The binder covers a mostly helical surface of the bacterial twitching motility protein PilT, where a patch of nonpolar side chains is bordered by charged ones. The structures and binding effects described here come from models, not from experiments.

Target sequence: MNYLLDTHIILWTLFDPGKLSESIKEILVDSEKQKFVSGINLWEISIKYSLGKLDLGNKNPDELLITIKDSGFRITEIPHQILSAYYKLPKKENHKDPFDRMLIWQSIESGFTLLSHDSKLEQYIPNGLTLVTNRI

Starting design, a 64-residue minibinder: MSESDARFMGKFVARRAKKRGYNLDPSDPAFIKAMIAMFSSNNPPRPGESELDFFVRLLRKAKQ

Folding the sequences together gives this model.
Amino acid sequence: MNYLLDTHIILWTLFDPGKLSESIKEILVDSEKQKFVSGINLWEISIKYSLGKLDLGNKNPDELLITIKDSGFRITEIPHQILSAYYKLPKKENHKDPFDRMLIWQSIESGFTLLSHDSKLEQYIPNGLTLVTNRI
Amino acid sequence: MSESDARFMGKFVARRAKKRGYNLDPSDPAFIKAMIAMFSSNNPPRPGESELDFFVRLLRKAKQ
């Protein structure tokens, strides 16, 4: 089973594991489960870092990417057909974050299970999202 | 950092260390002690010290 991580889950795994639920931790340590980080995650991290809105300690985003890869996470890209077809993802009145919405769309179209901190994403399950939320 | 969190993060630290040629046992008590120390303000990394060099220094100290 292939898992895609939202950006909070990535950062908590590396910096603040006390915020992860036991079910998420079990998935993250299981070497038989494939864990992916999207180009969307990496872009979000780089943008927020450049704006001073993200503290990575003594690392920059380039160094974080190396840490992610060395930790056994795989990097996945988004096919351009999936990017172009994003307009097909139904709008939600109470959820508009473009990074999250693109991760959701990628998860649906590429068959990932999305690991997310945000239970609001449950509203996308009828649209084909397979979701595991971080419930402490 | 709890011991449970140290065991969790230690698996990822061991994977990163293996990429650099170290075969460390994340279940070793000295390894766990070094993990907990790594997140303590009492043992900050030295300027320019890589994460791995920092951890190996703490691991050596934990085995004393």
């Amino acid at each position: 089973m292939n898992y895609l991580l939202d950006t909070h889950i990535i950062l908590w795994t590396l910096f603040d594991p006390g915020k992860l639920s036991e079910s998420i931790k079990e998935i993250l340590v299981d070497s038989e489960k494939q864990k992916f980080v999207s180009g969307i995650n990496l872009w979000e991290i780089s943008i927020k870092y450049s704006l001073g809105k993200l503290d990575l300690g003594n690392k920059n985003p380039d160094e974080l990417l190396i840490t992610i890869k060395d930790s056994g996470f795989r990097i996945t890209e988004i096919p351009h057909q999936i990017l172009s077809a994003y307009y097909k993802l139904p709008k939600k009145e109470n959820h508009k974050d473009p990074f999250d919405r693109m991760l959701i769309w990628q998860s649906i179209e590429s068959g990932f299970t999305l690991l997310s901190h945000d239970s609001k994403l449950e509203q996308y399950i009828p649209n084909g999202l397979t979701l595991v939320t971080n419930r402490i | 950092m709890s011991e449970s969190d140290a065991r969790f993060m230690g698996k990822f630290v061991a994977r990163r260390a293996k990429k650099r040629g170290y075969n460390l046992d994340p279940s070793d008590p000295a390894f766990i002690k070094a993990m907990i120390a790594m997140f303590s303000s009492n043992n900050p990394p030295r300027p320019g010290e890589s994460e791995l060099d920092f951890f190996v220094r703490l691991l050596r100290k934990a085995k004393q």

Each variant is built on the best design so far, the incumbent, and compared with it. Residues belong to the binder unless marked as the target's.

## Variant 1: positions 5 and 16

Serine goes in place of Asp5, and phenylalanine in place of Arg16. In the binder's first helix, Asp5 rests on target Pro17 and forms a salt bridge with target Lys25. Arg16 lies against target Thr67 and Asp70 and hydrogen-bonds to target Ser71.

Introduce the pair and what you get is a steep decline in predicted binding. No reliable pose emerges, perhaps because polar links are lost at both ends of the patch.

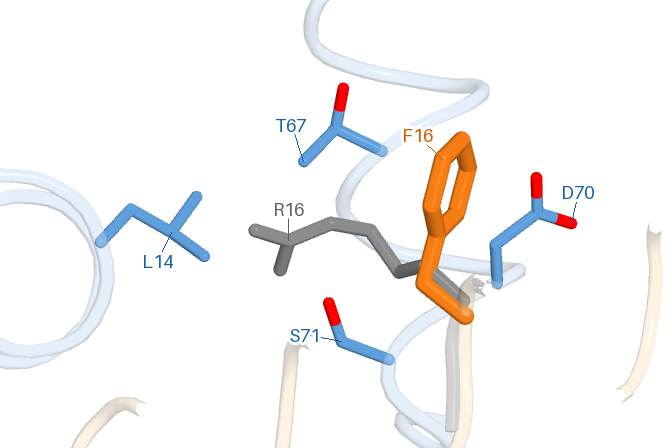
Phenylalanine in place of Arg16, overlaid on the incumbent's pose near target Thr67, Asp70 and Ser71, with the old side chain gray, the new one orange and target residues blue. These views use one predicted model apiece and draw its polar contacts as dashes; the text follows the consensus of the predictions, so the two can differ.

## Variant 2: positions 5, 15 and 16

This variant has glutamine in place of Asp5, lysine in place of Arg15 and serine in place of Arg16. Besides the contacts just described, it gives up an arginine that hydrogen-bonds to the backbone of target Val29 and Ser71.

When these replacements enter the incumbent, predicted binding is greatly weakened. The placement is uncertain, and no single replacement can be blamed.

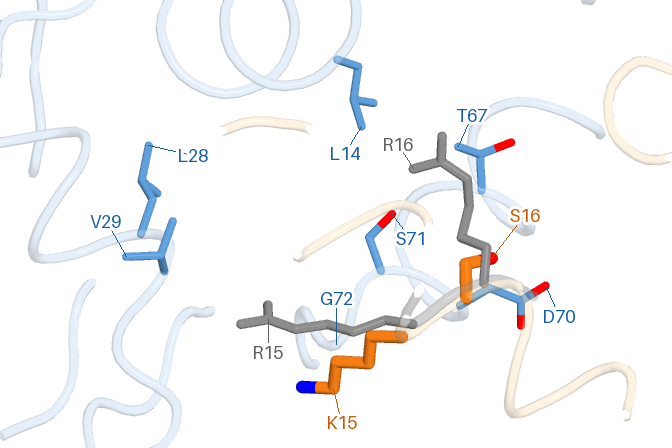
Serine in place of Arg16 and lysine in place of Arg15, overlaid on the incumbent's pose near target Val29, Asp70 and Ser71.

## Variant 3: position 51

Aspartate goes in place of Glu51, a third-helix residue that only grazes target Lys59.

The computed verdict is inconsequential, and the incumbent stays. Asp51 does form a salt bridge with that lysine, but exposed ion pairs often yield little because water competes for both charges.

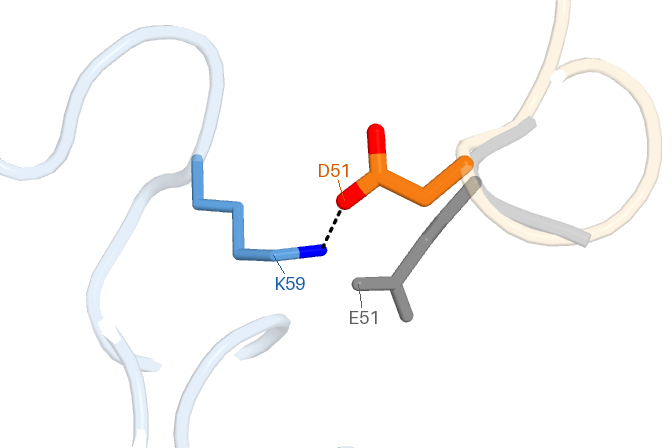
Aspartate in place of Glu51, beside target Lys59.

## Variant 4: position 39

Next comes tyrosine in place of Phe39, in the second helix, which has no lasting contact with the target.

Computed for this replacement: tighter binding, making it the incumbent. Tyr39 just brushes target Leu14. The added hydroxyl may suit a partly exposed rim, though so faint a contact explains little.

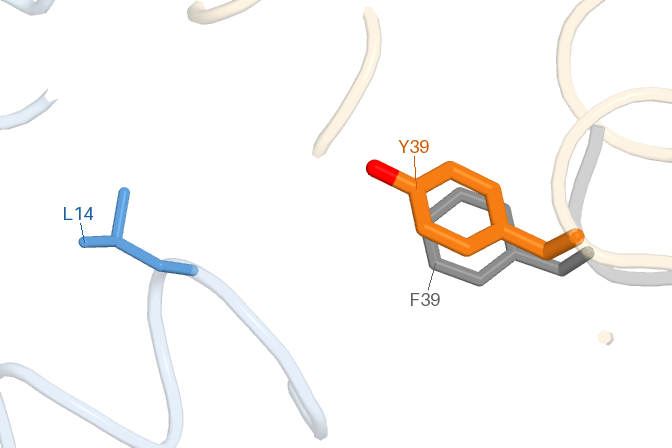
Tyrosine in place of Phe39, near target Leu14.

## Variant 5: positions 1, 12 and 16

Here histidine is in place of Met1, lysine in place of Phe12 and tyrosine in place of Arg16. Met1 skims target Pro17, Phe12 sits against target Thr13, Leu28, Val29 and Phe73, and Arg16 touches target Thr67, Asp70 and Ser71.

The predicted outcome against the incumbent is a heavy loss, with no dependable pose. Putting a charge into the nonpolar patch at position 12 is a plausible cause, though the other replacements may contribute.

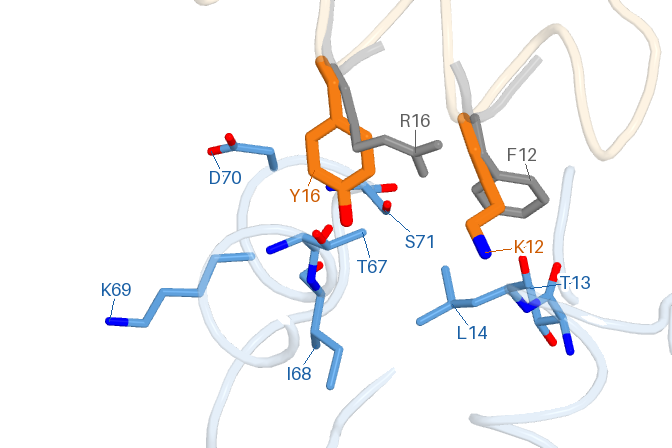
Lysine in place of Phe12 and tyrosine in place of Arg16, overlaid on the incumbent's pose near target Thr13, Leu14, Asp70 and Ser71.

## Variant 6: positions 5, 20 and 39

Glutamine goes in place of Asp5, leucine in place of Arg20 and leucine in place of Tyr39. The first two old residues form salt bridges with target Lys25 and Asp70 respectively, while the tyrosine brushes target Leu14.

Binding-wise, the variant is predicted to be badly impaired. It has no settled position on the target, possibly because two charge pairs disappear together.

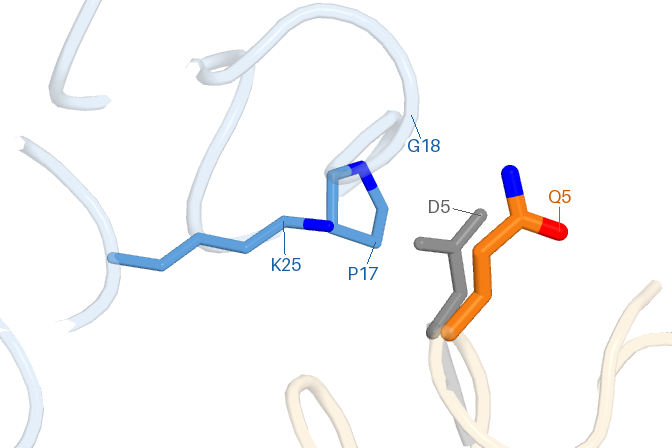
Glutamine in place of Asp5, overlaid on the incumbent's pose near target Pro17, Gly18 and Lys25.

## Variant 7: positions 13, 17 and 56

This variant puts methionine in place of Val13, leucine in place of Ala17 and leucine in place of Val56. None of these helical residues keeps contact with the target.

Introduce all three and you get a predicted improvement in binding, so they carry forward. The new side chains also stay off the target, while Arg16 loses its hold on target Ser71 and nears the like-charged target Lys59. Those shifts do not explain the gain; the larger side chains may instead fill out the binder's core.

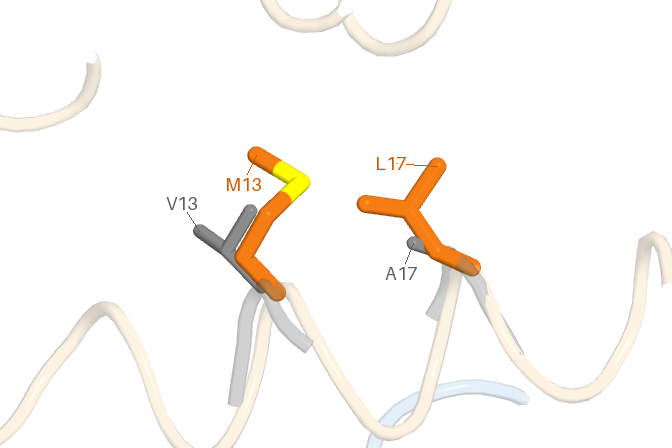
Methionine in place of Val13 and leucine in place of Ala17, with no target residue close enough to show.

## Variant 8: positions 15, 51 and 63

Lysine goes in place of Arg15, aspartate in place of Glu51 and arginine in place of Lys63. Arg15 bonds to the backbone of target Val29 and Ser71, Glu51 now pairs with target Lys59, and Lys63 makes no steady contact.

With these introduced, modelled binding is essentially unchanged, and the incumbent stays. Asp51 keeps the salt bridge, but Lys15 only grazes target Asp70 and Ser71. Arginine's backbone bonds thus seem dispensable here, at least when a positive charge remains.

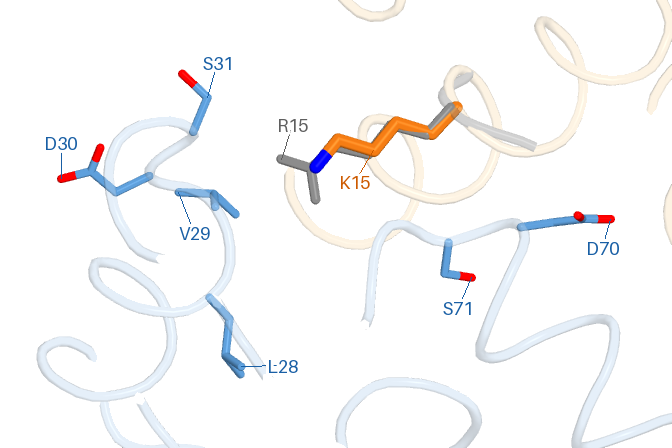
Lysine in place of Arg15, near target Val29, Asp70 and Ser71.

## Variant 9: positions 9, 12 and 51

Now alanine is in place of Met9, isoleucine in place of Phe12 and aspartate in place of Glu51. Met9 leans on target Pro17, Phe12 spans target Thr13, Leu28, Val29, Ser71 and Phe73, and Glu51 pairs with target Lys59.

The computed verdict is beneficial, and this becomes the incumbent. Ala9 hardly reaches target Pro17, Ile12 touches only target Thr13, and Asp51 retains the salt bridge. Met1 settles onto target Pro17 as Asp5 leaves it, and Ser4 hydrogen-bonds to target Glu22. Smaller side chains may let the helix seat differently, but the credit belongs to the set.

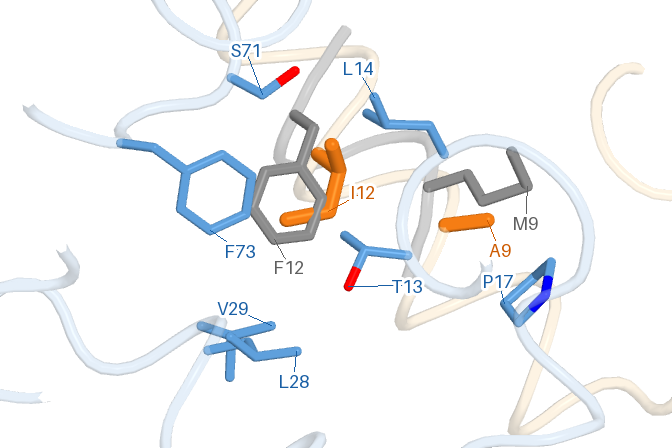
Isoleucine in place of Phe12 and alanine in place of Met9, near target Thr13, Pro17, Leu28 and Val29.

## Variant 10: positions 5 and 8

Asparagine goes in place of Asp5, and lysine in place of Phe8. Asp5 pairs with target Lys25 while lying near the like-charged target Glu22. Phe8 nestles among target Thr13, Pro17, Leu20, Lys25, Leu28 and Val29.

Computed for the pair: far weaker binding, and no trustworthy pose. Lysine probably fits this greasy hollow poorly, and neutral asparagine cannot keep the salt bridge.

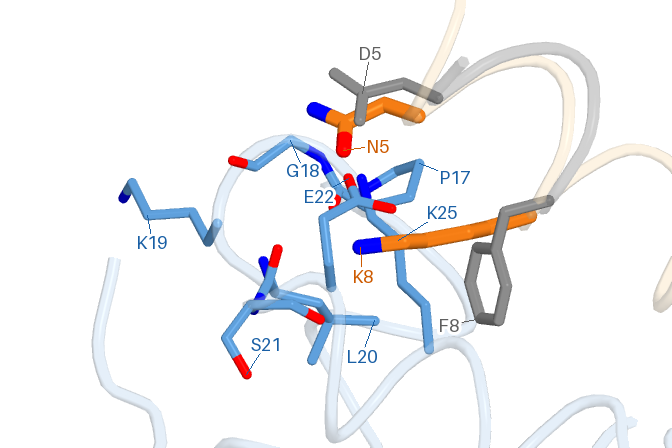
Lysine in place of Phe8 and asparagine in place of Asp5, overlaid on the incumbent's pose near target Pro17, Leu20, Glu22 and Lys25.

## Variant 11: positions 8 and 12

This variant has alanine in place of Phe8, the ring in that hollow, and arginine in place of Ile12, which touches target Thr13.

Relative to the incumbent, the predicted outcome is a large loss. No convincing complex forms, likely because alanine leaves the hollow empty while arginine brings a charge alongside it.

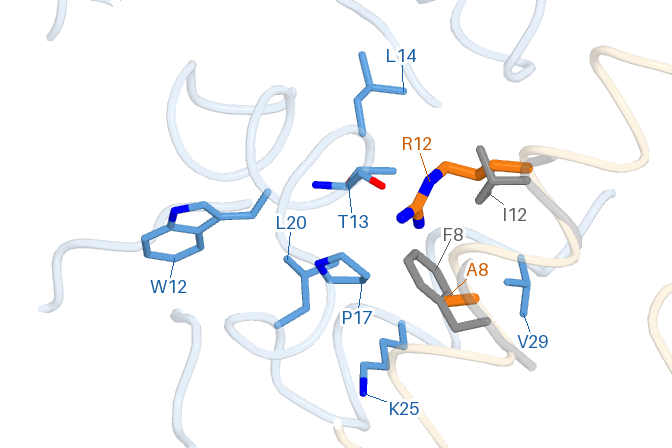
Alanine in place of Phe8 and arginine in place of Ile12, overlaid on the incumbent's pose near target Thr13, Pro17, Leu20 and Val29.

## Variant 12: positions 5 and 12

Serine goes in place of Asp5, the partner of target Lys25, and glutamate in place of Ile12, the neighbor of target Thr13.

Binding-wise, this variant is modelled as severely impaired, with its pose unresolved. Position 12 appears to dislike either sign of charge, although each charged replacement has come with other changes.

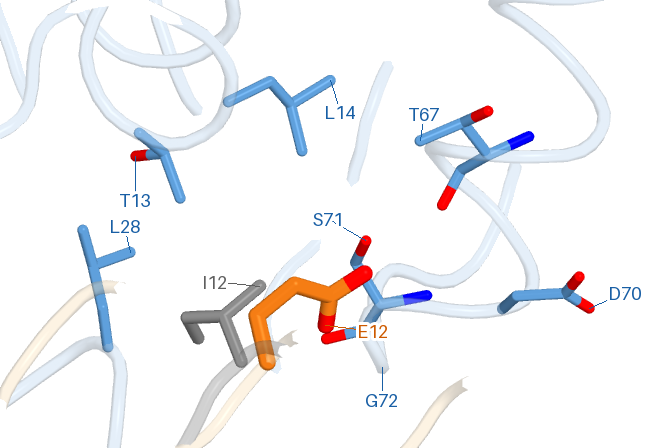
Glutamate in place of Ile12, overlaid on the incumbent's pose near target Thr13, Leu28 and Ser71.

## Variant 13: positions 5 and 15

Alanine goes in place of Asp5, and valine in place of Arg15. Asp5 pairs with target Lys25, and Arg15 now bonds to the backbone of target Leu28, Val29 and Ser71.

Introduce both and the prediction is a sharp decline in binding. Ala5 merely grazes target Pro17, Gly18 and Lys25, Val15 rests on target Ser71, and Ile12 loses target Thr13. Ser4 picks up a hydrogen bond to target Lys25, which apparently cannot offset the lost salt bridge and backbone bonds.

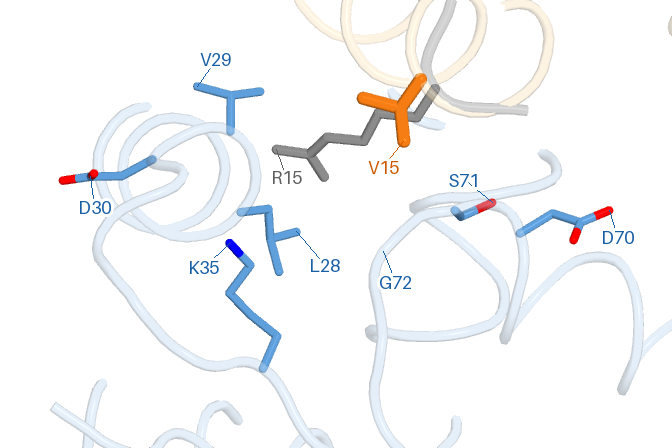
Valine in place of Arg15, near target Leu28, Val29 and Ser71.

## Variant 14: position 22

Leucine goes in place of Tyr22, a loop residue without sustained target contact.

When it is introduced, predicted binding is left about the same, and the incumbent stays. Leu22 also lies off the interface, and a new backbone-to-backbone hydrogen bond between Arg16 and target Asp70 brings no evident benefit.

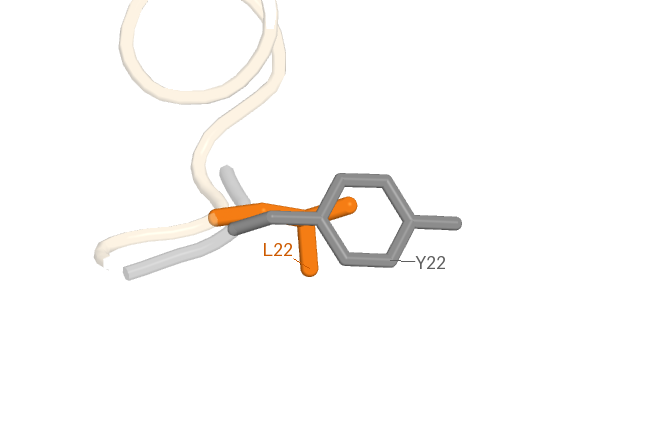
Leucine in place of Tyr22, with no target residue in range.

## Variant 15: positions 22 and 38

Leucine in place of Tyr22 returns, with phenylalanine in place of Met38 in the second helix. Neither old residue holds on to the target.

The computed verdict is beneficial, and both replacements enter the incumbent. Neither makes steady target contact, but Tyr39 now hydrogen-bonds to the backbone of target Leu14 and lies against target Phe15, while Ser4 lets go of target Glu22. Since Leu22 alone changes little, Phe38 likely makes the difference, perhaps by positioning its neighbor Tyr39.

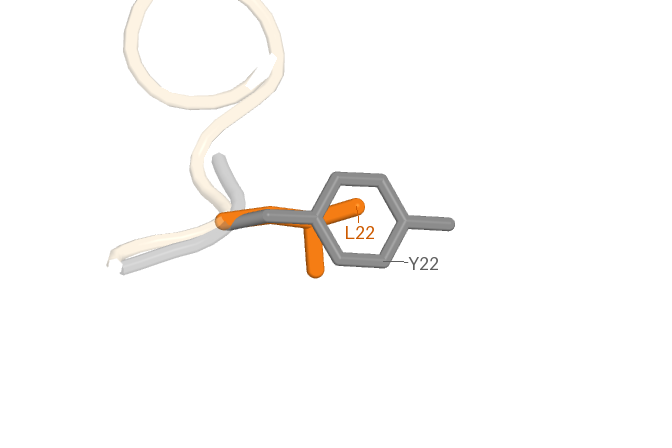
Leucine in place of Tyr22, with no target residue near enough to appear.

## Variant 16: positions 8, 15 and 16

Glutamine goes in place of Phe8, histidine in place of Arg15 and glutamine in place of Arg16. Phe8 fills the hollow, Arg15 grips the target backbone, and Arg16 lies along target Thr67, Asp70 and Ser71.

Computed for the three: much weaker binding. No clear pose remains, plausibly because the main nonpolar anchor and both arginines are removed at once.

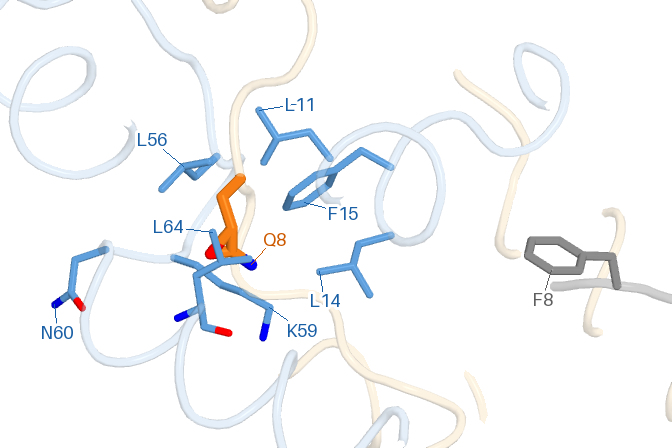
Glutamine in place of Phe8, overlaid on the incumbent's pose, with target Leu14, Phe15, Leu56 and Lys59 among the residues drawn.

## What the target asks of a binder

The best design overall is variant 15, which is predicted to bind far better than the start and has a confidently modelled interface. It carries Ala9, Ile12, Met13, Leu17, Leu22, Phe38, Tyr39, Asp51 and Leu56.

Final sequence: MSESDARFAGKIMARRLKKRGLNLDPSDPAFIKAMIAFYSSNNPPRPGESDLDFFLRLLRKAKQ

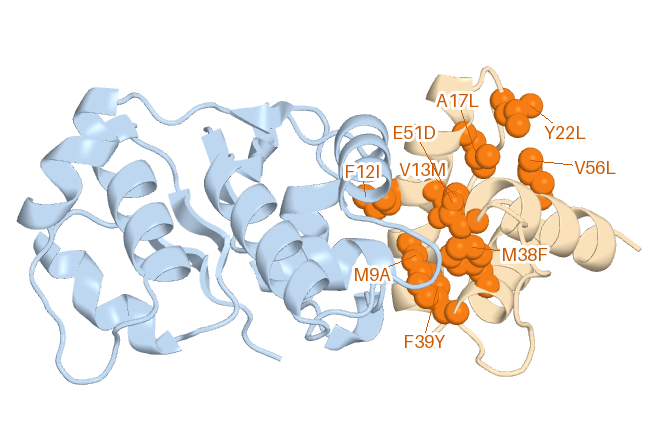
The final complex, with the target pale blue, the binder pale orange and side chains that differ from the start shown as orange spheres.

The predictions favor a first helix with a nonpolar center: phenylalanine at 8, in the hollow lined by target Pro17, Leu20, Leu28 and Val29, and a hydrophobic residue such as isoleucine at 12. Around that center they favor aspartate at 5 for target Lys25, arginine (or possibly lysine) at 15, and arginines at 16 and 20 beside target Asp70.

At the rim, the models favor tyrosine at 39 against target Leu14 and Phe15, and accept either acidic residue at 51 opposite target Lys59. Larger nonpolar residues behind the interface, at 13, 17 and 56 as a group and at 38, also appear helpful.

The predictions argue against charges at 8 or 12, a small or polar residue at 8, and removing the charges at 5, 15, 16 or 20. Each of these warnings comes from combined replacements, so the cost of any one alone remains uncertain.